Side-chain changes in a nanobody designed against a bacterial response regulator

The target was a two-component system response regulator from Actinomycetota, possibly a single domain of it.

Target sequence: MRLDPQARRAWRGGRELELTRTEFELLELLIRNAGVVLDHSTIYDRIWGYDFGPGSKNLAVYVGYLRRKLDEPQLIHTVRGVGYVLRED

Starting nanobody (numbered sequentially along the chain): DVQLVESGGGSVQAGGSLRLSCAASGRISDFNAVAWFRQAPGKEREFVVAIWIEDGSTSYADSVKGRFTISVDNAKDTVYLQMNSLKPEDTAVYYCAARSYGYYGSESKIYWGLGTQVTVSS

A model of the two together, with the target as the first chain:
């Protein structure tokens, strides 16, 4: 995985990923913490925050978007009841 | 340099309507969300409504659902709050707030306008 945070561009191998700004921010958070399980509330707070009303965004939906765009083999793994981790198997 | 300028406040009778505007000095699409908050004298600031700029999804406080509507004009870099069926308890200073994206390992920030007064008399 390669990131250019200033340009908000990302690649998997030689393939550039077509990410929304939210998807890029989520991927960057996971990559910067690769191998570390981040819990749901930590991820939610970093991406959307809790300041703007009750949590209305669905993190699992955005993880799904990233999984589809990253393609196989899977890089983002669910840790049930806890959160998500980016790692190569 | 981020500036948010609210306008459209004023005095109305109960049951009346007002439309507030929040104009951004830069591109509104540079924020992930824009919200309205309000603060009545002697009370804590409270959340009113938010819109997430990328997908247009919204979140309303229960006290304003069905009466208030948030919208965005990306071409004018402006967010609007249409307030209908106004009540005296809606009297407050209304603040626009915008939340940036986080990147470069930096956390997001919230930028605040200076506020506009809304007064609803019975």
């Amino acid at each position: 995985m390669r990131l250019d945070p200033q340009a908000r561009r990302a690649w998997r191998g030689g393939r550039e990923l077509e990410l929304t700004r939210t998807e890029f921010e989520l991927l960057e958070l996971l990559i910067r913490n690769a191998g570390v399980v981040l819990d749901h509330s930590t991820i939610y707070d970093r991406i959307w925050g809790y300041d703007f009303g009750p949590g209305s965004k669905n993190l699992a939906v955005y993880v799904g978007y990233l999984r589809r765009k990253l393609d196989e083999p899977q890089l983002i793994h669910t840790v049930r009841g806890v959160g998500y981790v980016l790692r190569e198997d | 340099d981020v500036q948010l300028v609210e306008s459209g406040g004023g005095s109305v009778q109960a049951g009346g309507s007002l439309r507030l505007s929040c104009a951004a000095s830069g591109r509104i699409s540079d924020f992930n969300a824009v919200a309205w908050f309000r603060q009545a004298p002697g009370k804590e600031r409270e959340f009113v409504v938010a819109i997430w700029i990328e997908d247009g999804s919204t979140s309303y406080a229960d006290s304003v659902k069905g009466r208030f509507t948030i919208s965005v004009d990306n071409a004018k870099d402006t967010v609007y709050l249409q307030m209908n069926s106004l009540k005296p308890e809606d009297t407050a200073v209304y603040y626009c707030a915008a939340r940036s994206y986080g990147y470069y390992g930096s956390e997001s920030k919230i930028y605040w306008g200076l506020g506009t007064q809304v007064t609803v008399s019975s």

All structures and outcomes were computed, so each verdict is a prediction and none is an experimental measurement.

(1) The starting design served as the first template. On receiving A97L, Y104F and I110V in CDR3, it was predicted to form its complex much less readily. A97 and I110 had both rested against target F52, with I110 also touching D51, while Y104 lay on target P5 and hydrogen-bonded through its backbone to E28. The mutant could not be placed reliably on the target. Resizing two neighbours of F52 at once may have spoiled the fit around that ring.

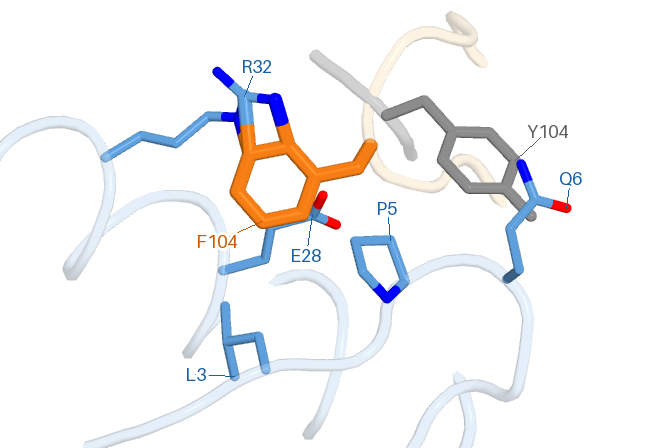
Y104F beside target P5, Q6, E28 and R32, with the old side chain in gray, the new in orange and the target in blue. These views use one predicted model apiece and draw its polar contacts as dashes; only those that persist from model to model count as bonds in the text.

(2) Predicted binding with V34I and A35V in CDR1 and Y104I in CDR3 worsened sharply. In the template, A35 sat against target F52, V34 only grazed it, and Y104 covered target P5. No dependable complex emerged, so the new contacts were unknown. A branched valine may have crowded the ring that alanine had accommodated, although the other changes could also have contributed.

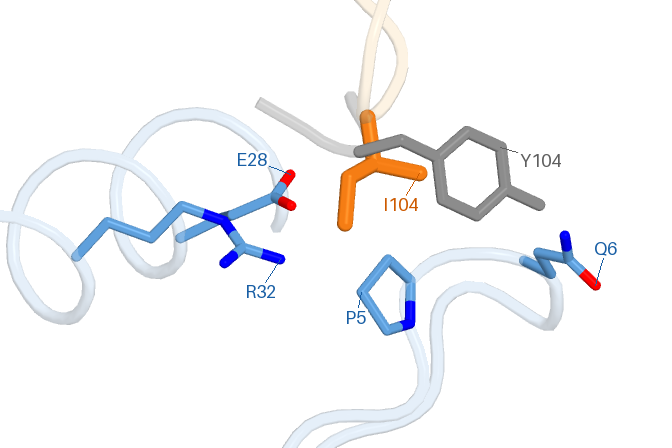
Y104I with target P5, Q6, E28 and R32.

(3) With F31S and N32K in CDR1 and Y101W in CDR3, the modelled hold of the binder on the target tightened. K32 kept the asparagine's hydrogen bond to the backbone of target I47 and added a salt bridge to E25. Whereas Y101 had lain on target R21 alone, the larger W101 spread across R21, T22 and E25. Position 31 made no lasting contact in either form. The new charge pair and broader ring plausibly outweighed the loss of binder E54's contacts with target T20 and of binder R99's bond to the target I47 backbone. All three changes passed into the template.

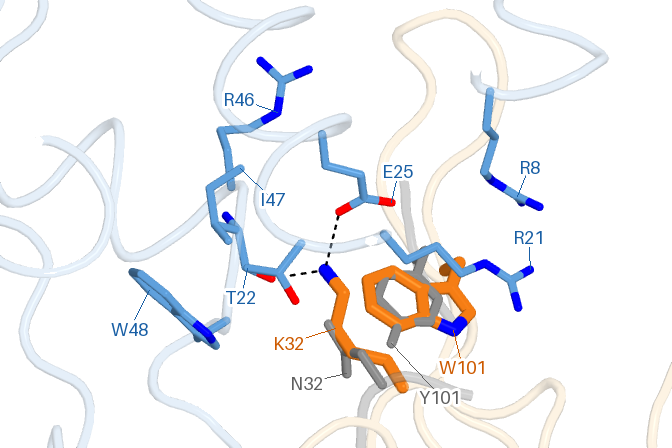
Y101W and N32K among target R21, T22, E25, R46, I47 and W48.

(4) One would have expected the mutant carrying A35G, R99H and W101D to bind far more weakly than the template. In CDR3, R99 had bonded to the backbone of target W48, paired with D51 and packed against F52, which binder A35 also touched. Histidine is shorter and mostly uncharged, and glycine offers no side chain for packing. Aspartate at 101 also replaced a broad ring with a negative charge near target E25. Each was a plausible liability, and the mutant's position on the target remained unresolved.

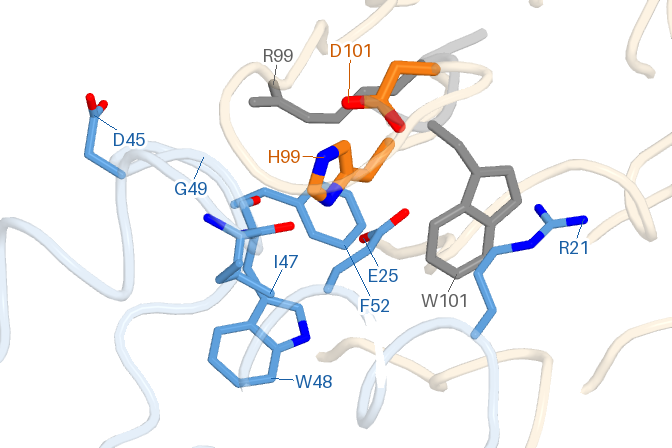
R99H and W101D with target R21, E25, I47, W48 and F52.

(5) When the binder underwent E54Q, W101Q and G102K, its complex was computed to form far less readily. E54, in CDR2, had hydrogen-bonded to the backbone of target R21 and T22 and to the T22 side chain, a role well suited to a carboxylate. W101 had covered the same helical residues, and the G102 backbone had bonded to target E25. The mutant gave no trustworthy structure of the complex, perhaps because two supports on this helix were weakened together.

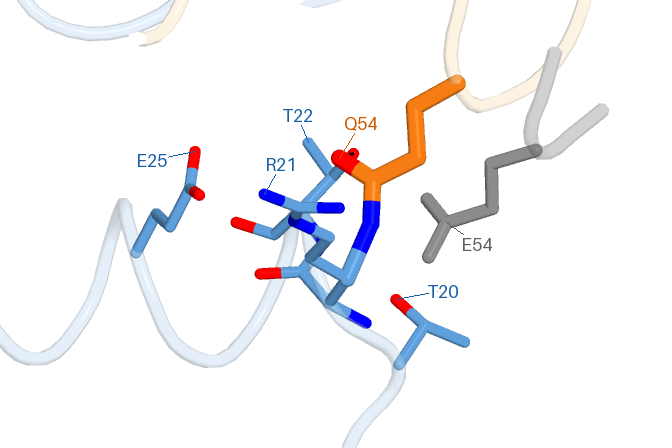
E54Q with target T20, R21, T22 and E25.

(6) Modelled binding with E54H and S57D in CDR2 and G102N in CDR3 deteriorated greatly, and no binding mode could be assigned with confidence. Histidine probably could not reproduce the bonds from E54 to target R21 and T22. Binder S57 had hydrogen-bonded to target K57, so an aspartate might have seemed suitable, but binder D55 already supplied that lysine with a counter-charge. The bond from position 102 to target E25 had used the backbone, leaving the effect of asparagine unclear.

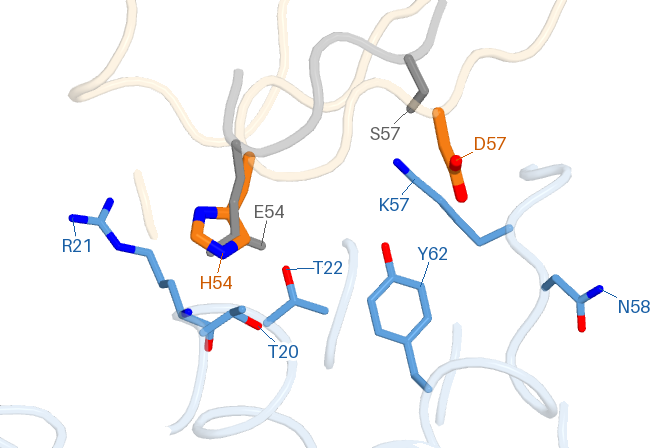
E54H and S57D with target R21, T22, K57 and Y62.

(7) With K32T, D55T and Y104F, the predicted hold on the target loosened considerably. K32 had paired with target E25 and bonded to the I47 backbone, while D55 in CDR2 had paired with target K57 and bonded to Y62. Short, neutral threonines could sustain neither salt bridge. This seemed a likelier cause than removing the hydroxyl of Y104, which lay on target P5, but the modelled complex was too uncertain to confirm it.

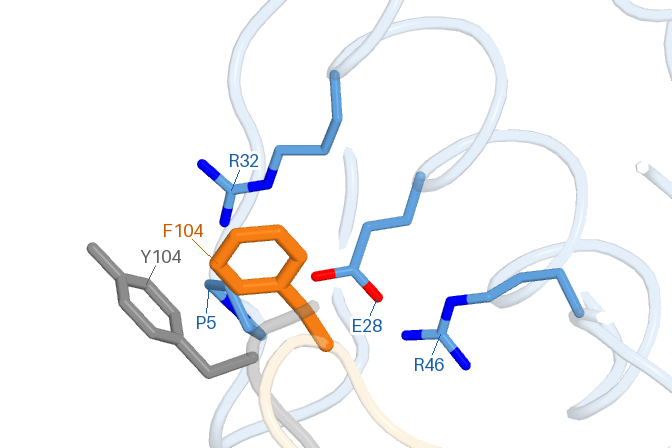
Y104F with target P5, E28, R32 and R46.

(8) The V34N, D55L and I110K mutant was expected to bind much more weakly than the template. L55 packed against target N58 and Y62 but gave up the aspartate's salt bridge to K57 and hydrogen bond to Y62. K110 retained the contact with target F52 and added a salt bridge to D51, and binder E54 picked up contacts with target T20 and Y62. Position 34 still only brushed target F52. The gains did not compensate, which suggested that the charge pair at 55 mattered, or that polar residues were unwelcome at 34 or 110.

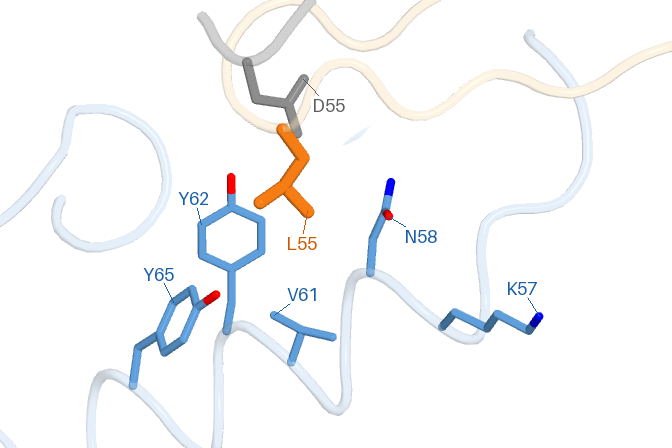
D55L with target K57, N58, V61, Y62 and Y65.

(9) Once A98L, R99N and W101V were introduced into CDR3, the complex was predicted to assemble much less readily. A98 had scarcely met target F52, but R99 and W101 had been substantial contacts. Asparagine lacks the length and charge with which R99 engaged target D51 and F52, and valine could hardly span target R21, T22 and E25. As in mutant 4, altering this pair left no credible placement, without revealing which member mattered more.

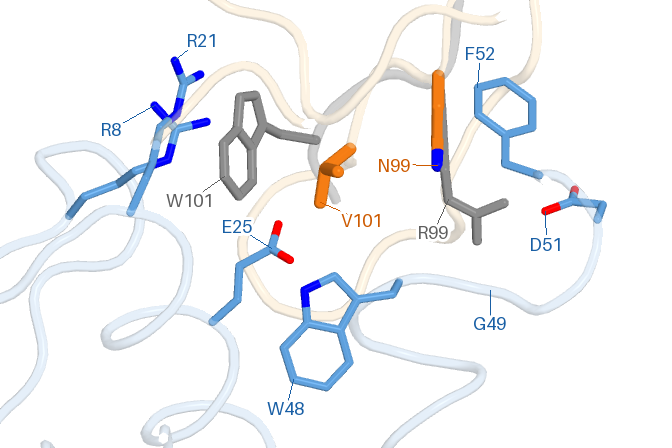
R99N and W101V near target R21, E25, W48, D51 and F52, with the mutant superposed on the template's pose.

(10) Computed binding with A33T in CDR1 and Y103N and I110V in CDR3 fell steeply. A33 and I110 had both packed on target F52, whereas Y103 had only skimmed target Q6. The mutant adopted no reliable pose. A larger, polar residue on one side of F52 and a shorter one on another may have disturbed its enclosure, though a cost from losing the tyrosine could not be excluded.

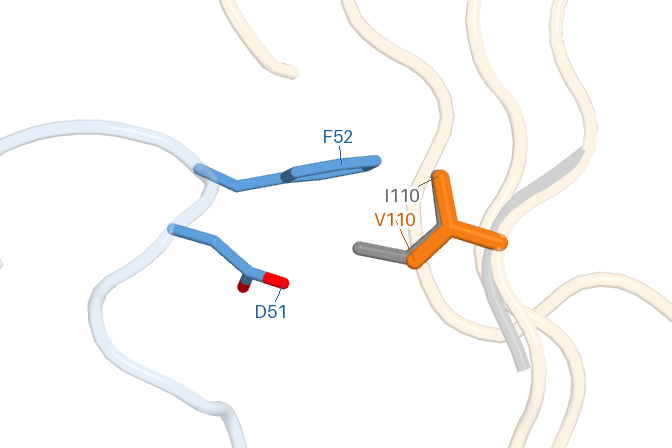
I110V near target D51 and F52, with the mutant superposed on the template's pose.

(11) With W52Y, E54I and S59P, all in CDR2, the binder's modelled grip slackened greatly. Binder W52 had lain against target W48 and K57, and tyrosine offers a smaller surface. Isoleucine could not replace the side-chain hydrogen bonds from E54 to target R21 and T22. S59 had been only marginally in touch with target P54 and S56, but proline may have strained the binder's backbone. With no well-defined complex, these explanations could not be separated.

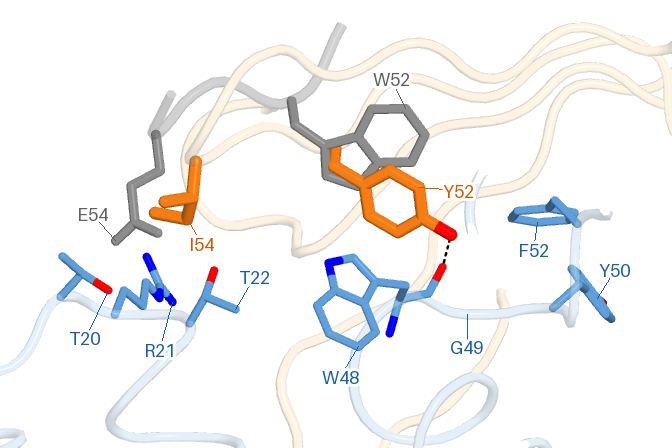
W52Y and E54I with target T20, R21, T22, W48 and F52.

(12) One would have expected the mutant with I53L in CDR2 and G102R and G105T in CDR3 to bind more tightly than the template. R102 preserved the backbone bond to target E25, packed against that residue and formed a salt bridge with E28, despite approaching the like-charged target R32. Neither L53 nor T105 made a persistent contact. Binder A97 lost its packing on target F52, and binder R99 its bond to the target W48 backbone. The arginine's reach to the acidic helix was the most visible explanation, although it was not tested alone. This mutant became the template.

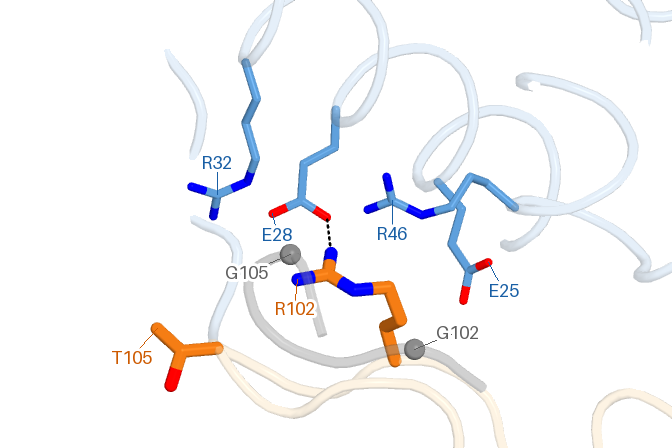
G102R and G105T with target E25, E28, R32 and R46.

(13) After A97Y, R102I and Y104K in CDR3, the complex was computed to form far less readily, and its geometry was left in doubt. Isoleucine removed the charge that had paired with target E28. Lysine put a charge where Y104 had rested on target P5 and Q6. Although A97 now hardly touched target F52, a tyrosine there may have been too bulky to fit beside it.

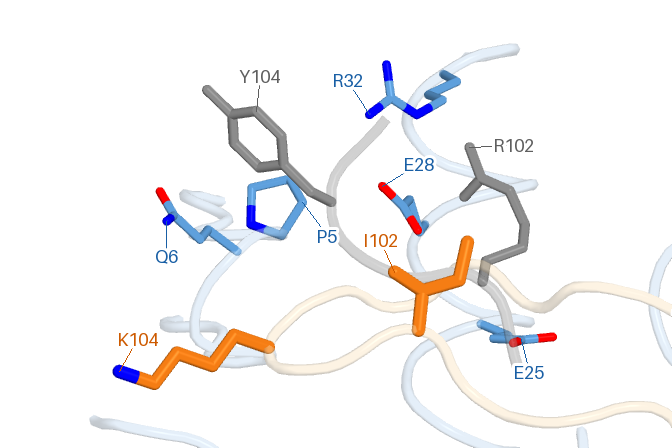
R102I and Y104K near target P5, Q6, E25, E28 and R32, with the mutant superposed on the template's pose.

(14) Predicted binding with K32E, D55S and T58I worsened markedly. Glutamate reversed the charge facing target E25, presumably turning attraction into repulsion, and serine could not keep the salt bridge from D55 to target K57. T58, in CDR2, had made no regular contact. No convincing complex was obtained, as in mutant 7, which had removed the same two charge pairs.

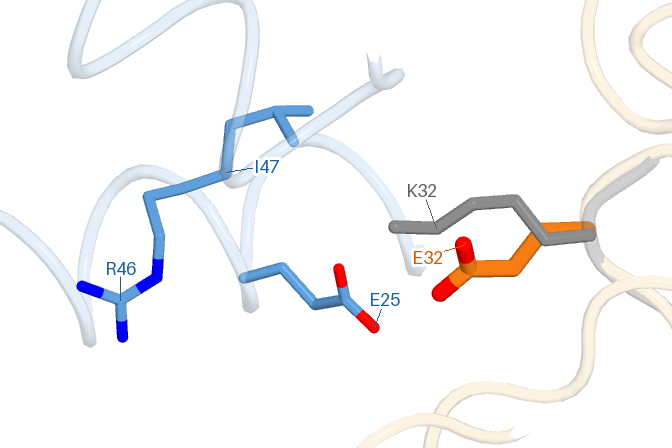
K32E near target E25, R46 and I47, with the mutant superposed on the template's pose.

(15) With S100A, Y104L and S108D in CDR3, the computed hold on the target grew firmer. None of the new side chains explained this directly: positions 100 and 108 had no stable contact before or after, and L104 only grazed target P5 and Q6, on which the tyrosine had packed. However, the unchanged binder Y103 now packed against target R8, R21 and F24, while binder R102 ceased packing on target E25. The loop had apparently resettled in favour of Y103, and an aromatic residue at 104 proved dispensable in this setting. All three changes were carried forward.

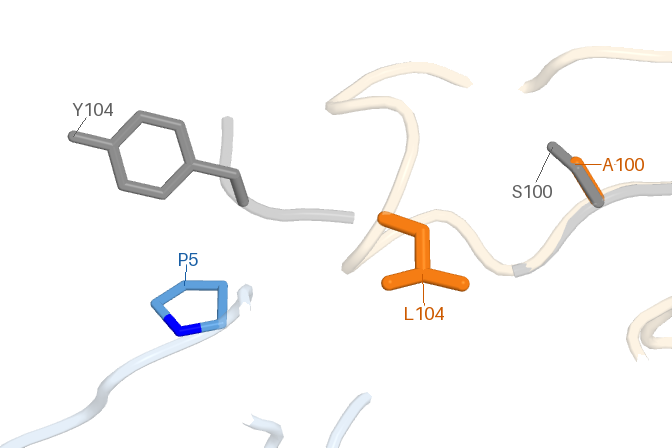
Y104L and S100A with target P5, with the previous binder superposed on the new pose.

(16) The mutant bearing D30L and K32L in CDR1 and I110L in CDR3 was expected to bind far more weakly than the template. Leucines could not maintain the salt bridges from D30 to target R21 and from K32 to target E25, and would have faced a charged surface with nonpolar side chains. I110L was a milder change of shape beside target F52. The lost charges were the likelier cause, but the mutant could not be positioned with any certainty.

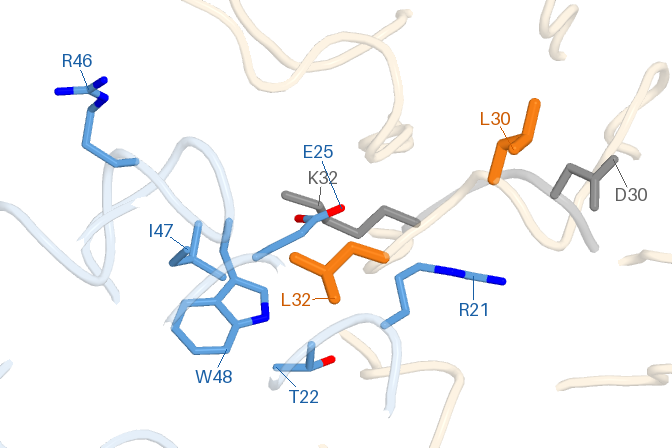
K32L and D30L with target R21, T22, E25, R46 and I47.

(17) When the binder underwent S29G, Y103T and I110M, its complex was predicted to form much less readily. Y103 had packed on target P5, R8, R21, F24 and E25, hydrogen-bonded to R21 and used its backbone to bond to E25. T103 held none of these contacts, and binder D30 also lost its salt bridge to target R21. G29 gave up only a glancing touch on that arginine, M110 still packed on target F52, and binder L104 settled onto target P5 and Q6. Loss of the tyrosine was therefore the most probable cause.

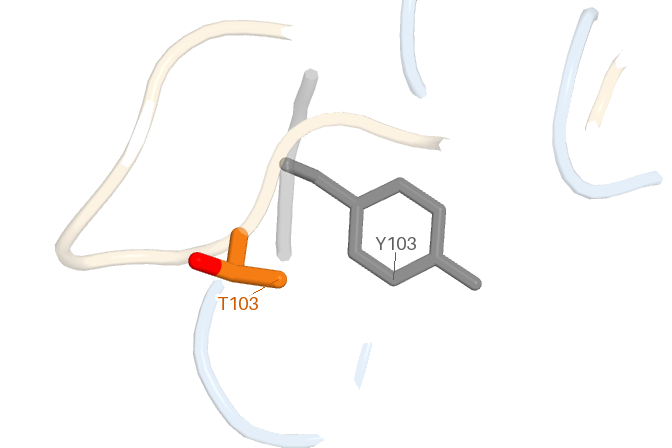
Y103T, with the previous binder superposed on the new pose and no target residue near enough to be drawn.

The best design overall was mutant 15, which combined F31S, N32K, I53L, S100A, Y101W, G102R, Y104L, G105T and S108D. It was predicted to bind far better than the starting nanobody, with a confidently modelled interface.

Final sequence: DVQLVESGGGSVQAGGSLRLSCAASGRISDSKAVAWFRQAPGKEREFVVAIWLEDGSTSYADSVKGRFTISVDNAKDTVYLQMNSLKPEDTAVYYCAARAWRYLTSEDKIYWGLGTQVTVSS

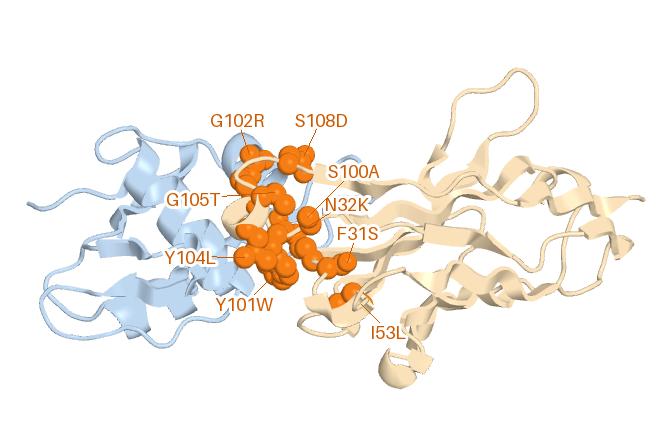
The whole final complex, with the target in pale blue, the binder in pale orange and side chains that differ from the start as orange spheres.

Because changes always came in groups, the preferences at individual positions remained inferences. The predictions favoured enclosing the target's loop residue F52 with small alanines at binder positions 33, 35 and 50, aromatic F37, F47 and W52, and the long side chains of R99 and I110. On the target helix bearing R21 to E25, they favoured large aromatic residues at binder positions 101 and 103 and a hydrogen-bonding glutamate at 54.

Around these contacts, the predictions favoured complementary charges: binder D30 against target R21, K32 against E25, D55 against K57 and R99 against D51, with binder S57 also bonding to target K57. Arginine at 102 accompanied a predicted gain, but in the final design it kept its backbone bond to target E25 and lay against the like-charged R46, so its earlier pairing with E28 did not appear essential. The changes to avoid, on this computed evidence, were added bulk in the alanines around target F52, smaller residues at 101 or 103, replacement of E54, and removal or reversal of the paired charges.